Interviewer: The target is a hydrolase from Actinomycetes, or possibly one domain of it: MRVALVQMAASTDPNANLTTIEKLTSGIEADLVVLPEAVMHDFGNPDTPLGPAAQPLDGPFVSAIAGLARQLDATVIAGMFEVSGDPDRPHNTLVALAPDGTLAGTYRKAHLYDSFGYRESDRLLRGPAEPAVLTVNGHSLGLLTCYDLRFPEHARALVDAGADNLVVPAAWVRGPLKEDHWETLVRARAIENTVYVAAAAQCGRAYCGRSMLVDPLGVAVSAAGEAEGVIGGEIDLHRLASVRERNPALQHRRAWPTSTTHHEHAQQDG

The starting nanobody, numbered sequentially along its chain, is: QVQLVESGGGLVQAEGSLRLSCLVSGDTFSSARLGWYRQAPGKQREFVARIGEGGSTDYADSVRGRFTISKDNSKKTLYLQMGSLQPEDTAVYYCRLSSPGRYWGQGTQVTVSS

A model of the two together, with the target as the first chain:
């Protein structure tokens, strides 16, 4: 399966972002195109509510991405702010549009970025703790968004649900050591789960860029710097099977005792 | 190796009809995602019609209701039946196989005179 990862700096103007998306994706030959987290509308100023920026799944942004998927003859995954049951706090949502323009699936970010001085949960509503897996070209895509990458149990749940690759749209905030965390965690998820990782990141003043396609041995198939652009590569199920034959680590897992106190604390972080 | 050969293009008057054919070599035809694209002079190549792996059809809004995509698995041939043709339908029409793999035909010229 041919994958294209789009790296761009989104603004708070969805129409300007769509123009940039169309320019960057023009003439791409891929089966899967991955756009960053919040590519519809950036988070912007922390003091500005995101409720007014929200769109429904039948709104103009999803309609435009559907048109792009039809034109490219590819599945397109894009980040947006989706209308929720809370008018003040939309979902941080990934949408997947099939080559025929139909909505193939959604994922509402389960781990909101309430860390390093940020409070994403003040502005956005978390999704359910459920694995989101899509089928594209006979491949099973597990969906993670940005901060979800810090939770190895989430990536493992996607692999247990049948994911052969993890797709990670992000707006990974730059800062001391945070760029090293990005690269380390992307590669770690690939190695420990014996999967490909396709990570498409926002760039610009606030975000690290450094989009990556990583194979099941943690080798960078392709990688971006900090600039806008498109990188790509192949996700090869024959290679995945070959690596898993040499390193059957997933089959060697032990059932490890867990504490009910740990599960209760995780459920309270709504 | 997959090869795509378009035929059936030509000159036609407005409101006329034309049928394009695409012969697909190789073993993947019946399970393939197949389609038609077109490129007018000075424009980008644009989507026209697609038939999916499961036989579902999709059309660009500009051709919906006027064009019909179909295939014959025994002949390994993709068709585009074009009706109610207009001058803006003038383009080079390309056959595409997009799964498995990514292949283009050489194109066939369709010219619609007023």
């Amino acid at each position: 399966m041919r994958v294209a990862l789009v790296q761009m700096a989104a603004s708070t103007d969805p129409n300007a972002n769509l123009t940039t998306i169309e320019k960057l994706t023009s003439g791409i030959e891929a089966d899967l195109v991955v756009l960053p987290e919040a590519v519809m509308h950036d988070f912007g100023n922390p003091d500005t509510p995101l409720g007014p920026a929200a769109q429904p799944l039948d709104g103009p942004f999803v309609s435009a991405i559907a048109g792009l998927a039809r034109q490219l003859d590819a599945t397109v995954i894009a980040g947006m702010f989706e209308v929720s049951g809370d008018p003040d706090r939309p979902h941080n949502t990934l949408v997947a549009l099939a080559p025929d323009g139909t909505l193939a699936g959604t994922y509402r970010k389960a781990h909101l970025y309430d860390s390093f001085g940020y409070r994403e949960s003040d502005r956005l509503l978390r999704g359910p703790a459920e694995p989101a897996v899509l089928t594209v070209n006979g491949h099973s895509l597990g969906l993670l968004t940005c901060y979800d990458l810090r939770f190895p149990e989430h990536a493992r749940a996607l692999v247990d649900a049948g994911a052969d690759n993890l797709v990670v749209p992000a707006a990974w905030v730059r800062g001391p050591l945070k760029e090293d965390h990005w690269e380390t965690l992307v590669r770690a998820r690939a190695i420990e789960n014996t999967v490909y990782v396709a990570a498409a990141a926002q760039c610009g003043r606030a975000y690290c860029g450094r989009s990556m396609l990583v194979d099941p041995l943690g080798v960078a198939v392709s990688a971006a710097g900090e600039a806008e652009g498109v990188i790509g590569g192949e996700i090869d199920l024959h290679r995945l099977a070959s690596v898993r034959e040499r390193n059957p680590a997933l089959q060697h897992r032990r059932a490890w005792p867990t504490s009910t106190t740990h599960h209760e604390h995780a459920q309270q972080d709504g | 190796q997959v090869q795509l050969v378009e035929s059936g293009g030509g000159l036609v008057q407005a409101e006329g009809s034309l049928r394009l054919s695409c012969l697909v070599s190789g073993d993947t035809f019946s399970s393939a995602r197949l389609g038609w694209y077109r490129q007018a002079p000075g424009k980008q190549r644009e989507f026209v019609a697609r038939i999916g792996e499961g036989g579902s059809t999709d059309y660009a809004d500009s051709v919906r209701g006027r064009f019909t995509i179909s295939k014959d698995n025994s002949k390994k041939t993709l068709y585009l039946q074009m009706g109610s043709l207009q001058p803006e339908d003038t383009a080079v029409y390309y056959c595409r196989l997009s799964s498995p793999g990514r292949y283009w035909g050489q194109g066939t010229q369709v010219t619609v005179s007023s």

Designer: Every structure and binding outcome here is a computed prediction, not a measurement.

Interviewer: The first step makes R50F and Y59W in the binder's CDR2. Is this variant predicted to bind worse?

Designer: Yes, far worse, with no reliable pose. R50 forms a salt bridge with target D73 and hydrogen bonds to the backbone of target R70 and P99, which phenylalanine cannot do. Y59 only grazes target R70, so I suspect R50F, though the swaps come together.

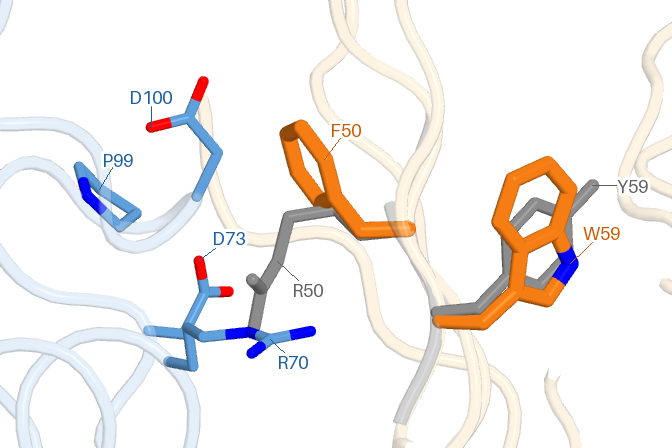
R50F and Y59W overlaid on the earlier pose near target R70, D73 and P99, with old side chains gray, new ones orange and target residues blue. Here and below, any dashes link polar atoms that lie close in one sampled model; a bond that most other predictions lack is treated as absent in the text.

Interviewer: Does a variant with R33A in CDR1 and R102H in CDR3 bind less well in the model?

Designer: Yes, far less well, and its placement is uncertain. R33 pairs with target D73 and rests against P99, while R102 forms salt bridges with target D31 and E234. Alanine and a mostly neutral histidine give up those positive charges, and either loss could be responsible.

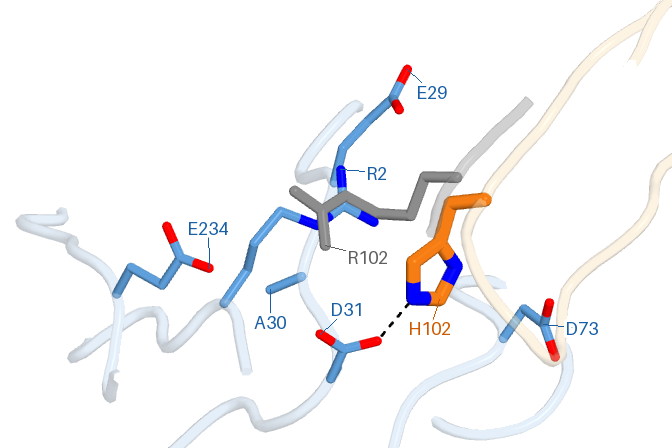
R102H beside target R2, E29, D31 and E234.

Interviewer: After R50W alone, how well is the binder expected to bind?

Designer: Probably far less well, with no dependable pose. Tryptophan is large and can donate a hydrogen bond, but has no charge to offer target D73. This isolated swap suggests that arginine's charge and reach matter here.

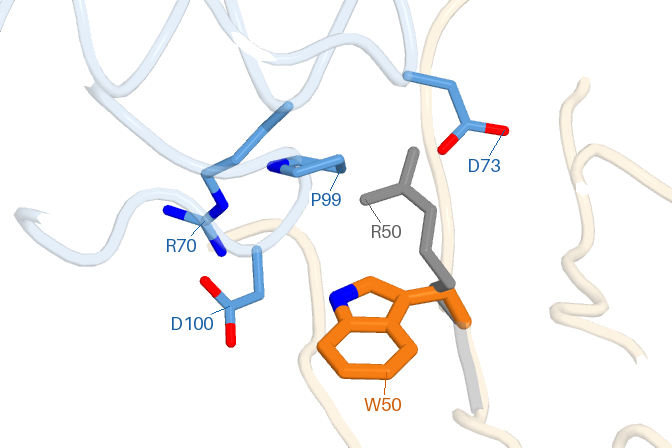
R50W overlaid on the earlier pose near target R70, D73 and P99.

Interviewer: With E53Q and D58R in CDR2, should we expect an improvement?

Designer: No, expect a steep decline and no convincing pose. E53 has no lasting contact, whereas D58 forms a salt bridge with target R70 and lies against target D100. An arginine there may repel R70, although D58R is not isolated.

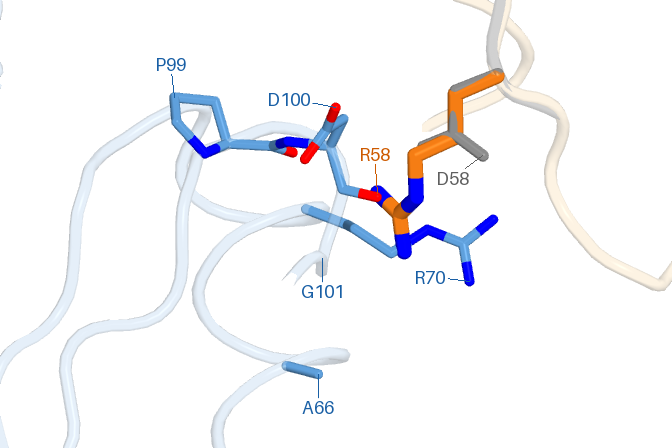
D58R overlaid on the earlier pose near target R70, P99 and D100.

Interviewer: Is predicted binding better with R33Q and R102K?

Designer: No, far worse, without a settled pose. Lysine keeps the positive charge that meets target D31, but glutamine cannot replace R33's salt bridge to target D73. That points tentatively to R33Q.

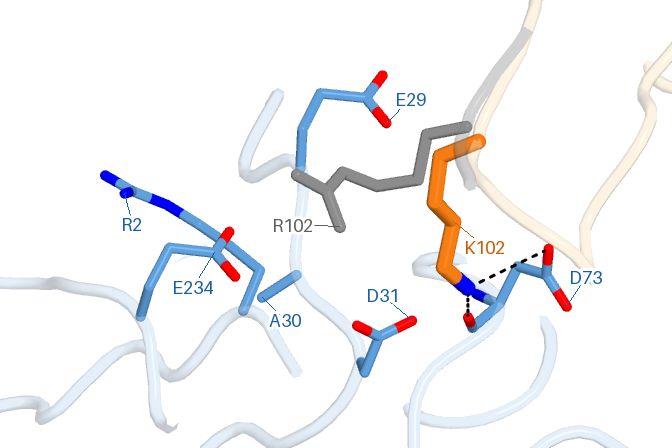
R102K beside target R2, E29, D31 and E234.

Interviewer: Is S98A, in CDR3, going to bind worse in the model?

Designer: Yes, worse. The serine hydroxyl hydrogen bonds to target D73, which alanine scarcely reaches. Binder R96 also loses its salt bridge to D73, while R102 gains contact with target A30. The missing hydroxyl is the likely cost.

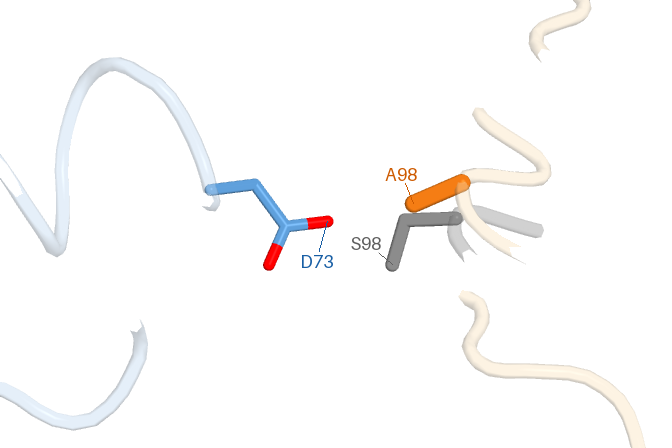
S98A next to target D73.

Interviewer: Is D58L predicted to bind less well than the best design so far, still the starting one?

Designer: No, it binds better in the prediction, and we keep it. Leucine gives up the salt bridge to target R70 but packs against both R70 and D100, and framework Y37 gains packing with target Q71. Leucine may suit the nonpolar stem of R70 while removing a negative charge beside D100. The salt bridge from binder R96 to D73 disappears here too, so it seems dispensable.

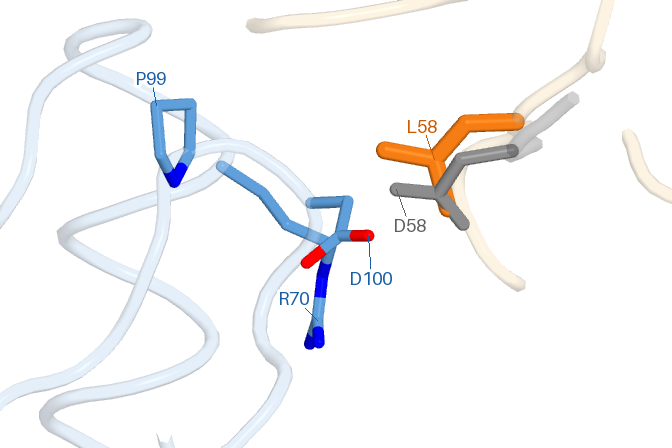
D58L beside target R70, P99 and D100.

Interviewer: After R50F and L58S on that design, how well should it bind?

Designer: Probably far less well, and no trustworthy pose emerges. Phenylalanine again removes the salt bridge to target D73, and serine is probably too small to repeat leucine's packing against target R70 and D100. Their effects cannot be separated.

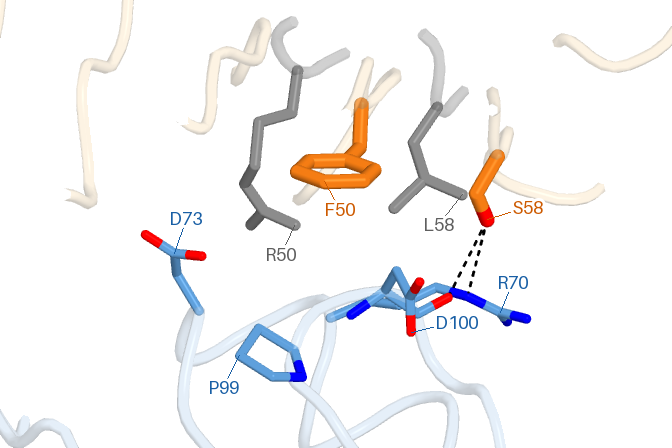
R50F and L58S near target R70, D73 and D100.

Interviewer: If we introduce S98T and R102E, should we expect it to improve?

Designer: No, expect a large decline, with the pose unresolved. Threonine retains a hydroxyl for target D73 but adds a branch. R102 now lies against target E29 and A30 and pairs with D31, so glutamate would face other acids. Repulsion is plausible, though threonine could contribute.

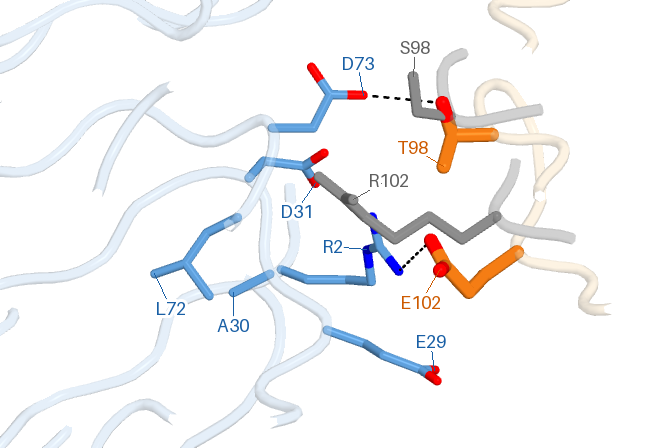
R102E and S98T near target E29, A30, D31 and D73.

Interviewer: Does the model favor binding with L58Y and R102D?

Designer: No, it comes out far worse, with no credible placement. Aspartate puts a negative charge where arginine paired with target D31. Tyrosine may fit against target R70 and D100 differently from leucine, but this step cannot judge it separately.

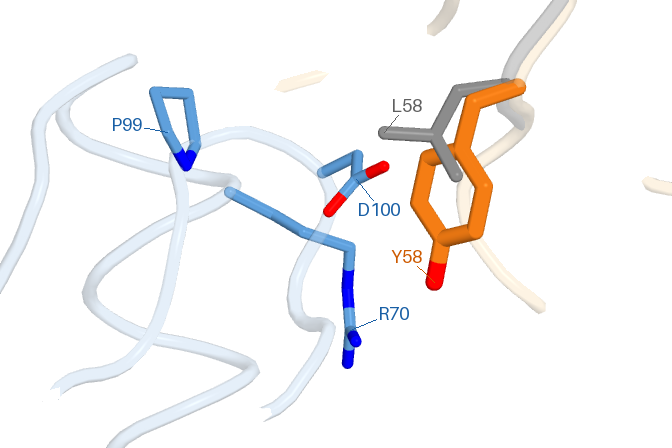
L58Y overlaid on the earlier pose near target R70, P99 and D100.

Interviewer: Is R102Y by itself expected to bind worse?

Designer: Yes, far worse, with no firm pose. Tyrosine could in principle lie against target E29 and A30, but cannot form the salt bridge to D31. Bulk and a hydroxyl appear insufficient.

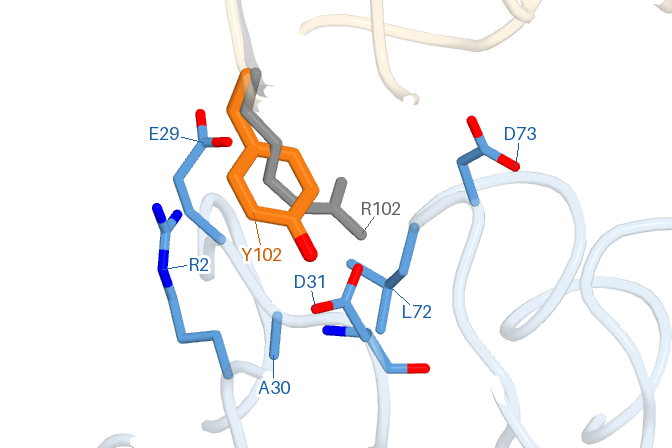
R102Y near target E29, A30 and D31.

Interviewer: With L58D and R102L, is predicted binding weaker than for the best design so far?

Designer: Yes, much weaker, and the pose is unreliable. L58D undoes the earlier gain beside target R70 and D100, while R102L removes the charge facing target D31. The starting design has a pose with D58, so R102L is the stronger suspect.

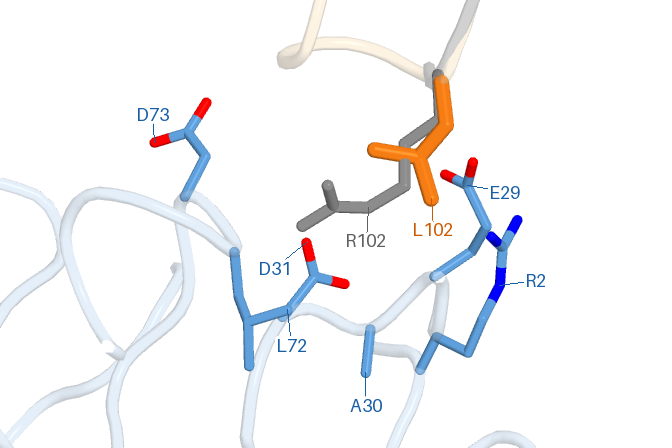
R102L overlaid on the earlier pose near target E29, A30 and D31.

Interviewer: And after R102L alone, how well does it bind?

Designer: Probably far less well, again without a clear pose. Even with L58 intact, losing arginine is enough. A nonpolar side chain seems a poor partner for target E29 and D31.

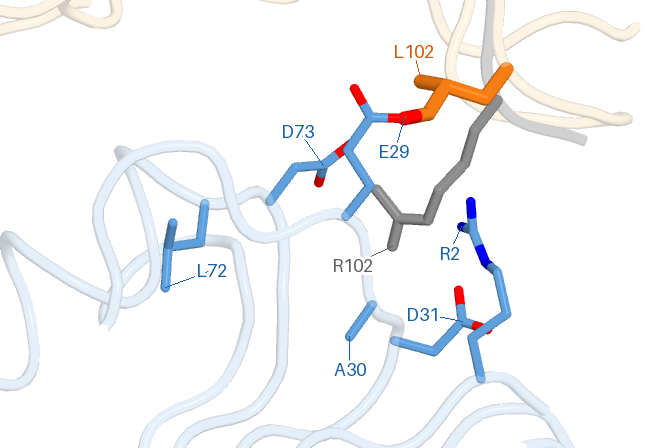
R102L beside target E29, A30 and D31.

Interviewer: Should we expect an improvement from G52M in CDR2 together with R102K?

Designer: Yes, an improvement is expected, and both are carried forward. G52 has no stable contact, whereas methionine packs against target D100. Lysine preserves the salt bridge to target D31 and the contacts with E29 and A30, and also touches target R2. Neither swap earns the credit alone. Lysine's acceptance here adds to the suspicion of R33Q earlier, though the surrounding sequence differs.

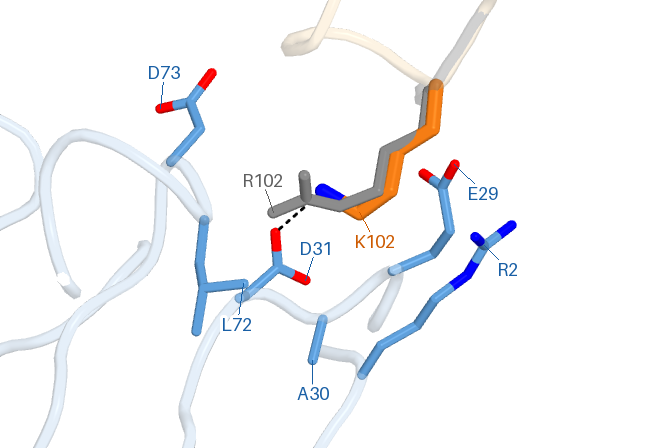
R102K beside target R2, E29, A30 and D31.

Interviewer: Does K102E give better predicted binding than this new design?

Designer: No, far worse, with no reliable pose. It reverses the charge that pairs with target D31 and lies beside E29. With nothing else changed, this supports the inference that the patch needs a positive partner.

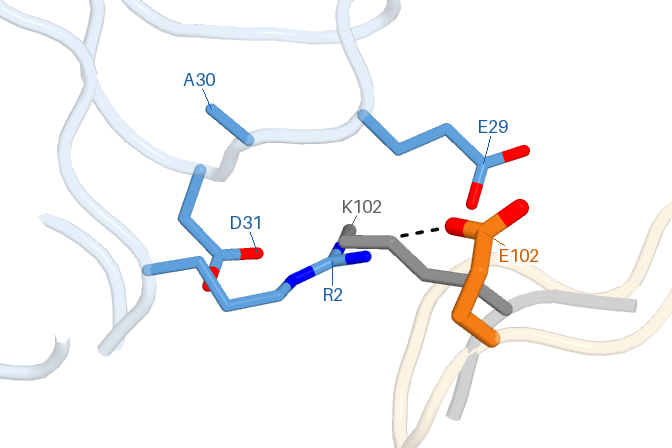
K102E beside target R2, E29, A30 and D31.

Interviewer: Is the S98E variant predicted to bind worse?

Designer: Yes, far worse, and its position is left uncertain. Serine sits against target D73 and hydrogen bonds to it. Glutamate probably crowds that spot and repels the aspartate.

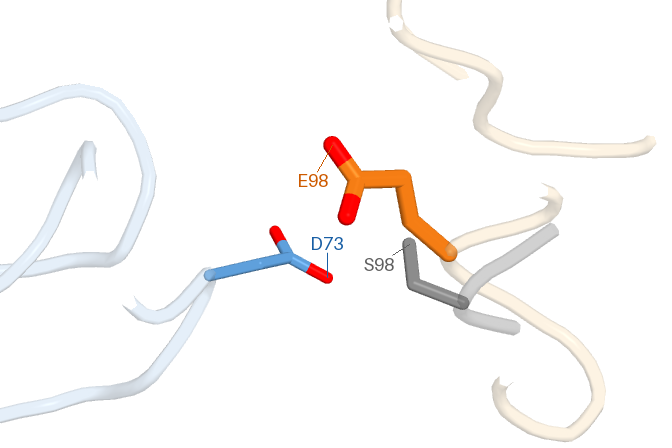
S98E next to target D73.

Interviewer: Which design is best overall?

Designer: The one carrying G52M, D58L and R102K, which has a confident modelled interface and is predicted to bind far better than the start. Its sequence is: QVQLVESGGGLVQAEGSLRLSCLVSGDTFSSARLGWYRQAPGKQREFVARIMEGGSTLYADSVRGRFTISKDNSKKTLYLQMGSLQPEDTAVYYCRLSSPGKYWGQGTQVTVSS

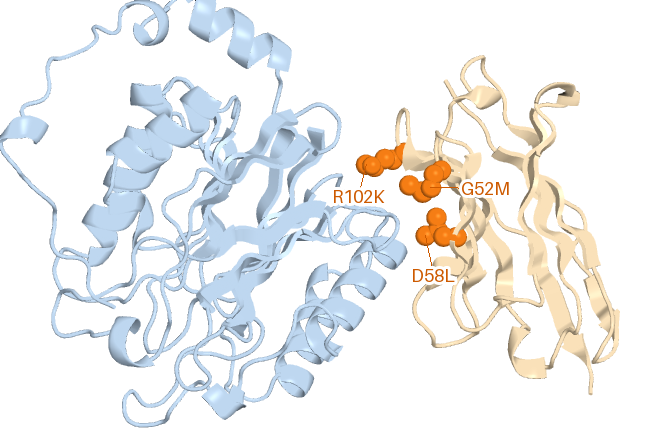
The final complex, with the target pale blue, the binder pale orange and the side chains changed from the start as orange spheres.

Interviewer: What does this target want from a binder?

Designer: The predictions favor positive and hydrogen-bonding partners for its acidic loops. Target D73 is met by binder R33, R50 and the small hydroxyl of S98, with the evidence for R33 coming only from paired swaps. Target D31 favors arginine or lysine at binder position 102, while binder R96 and W104 engage target E29. Framework Y37, R45 and F47 hydrogen bond to the backbone of target Q71, though no swap tests them.

Near target R70 and D100, the predictions favor nonpolar packing: leucine at binder position 58, and possibly methionine at 52. They argue against aromatic replacements for R50, alanine or glutamate at 98, and uncharged or acidic side chains at 102.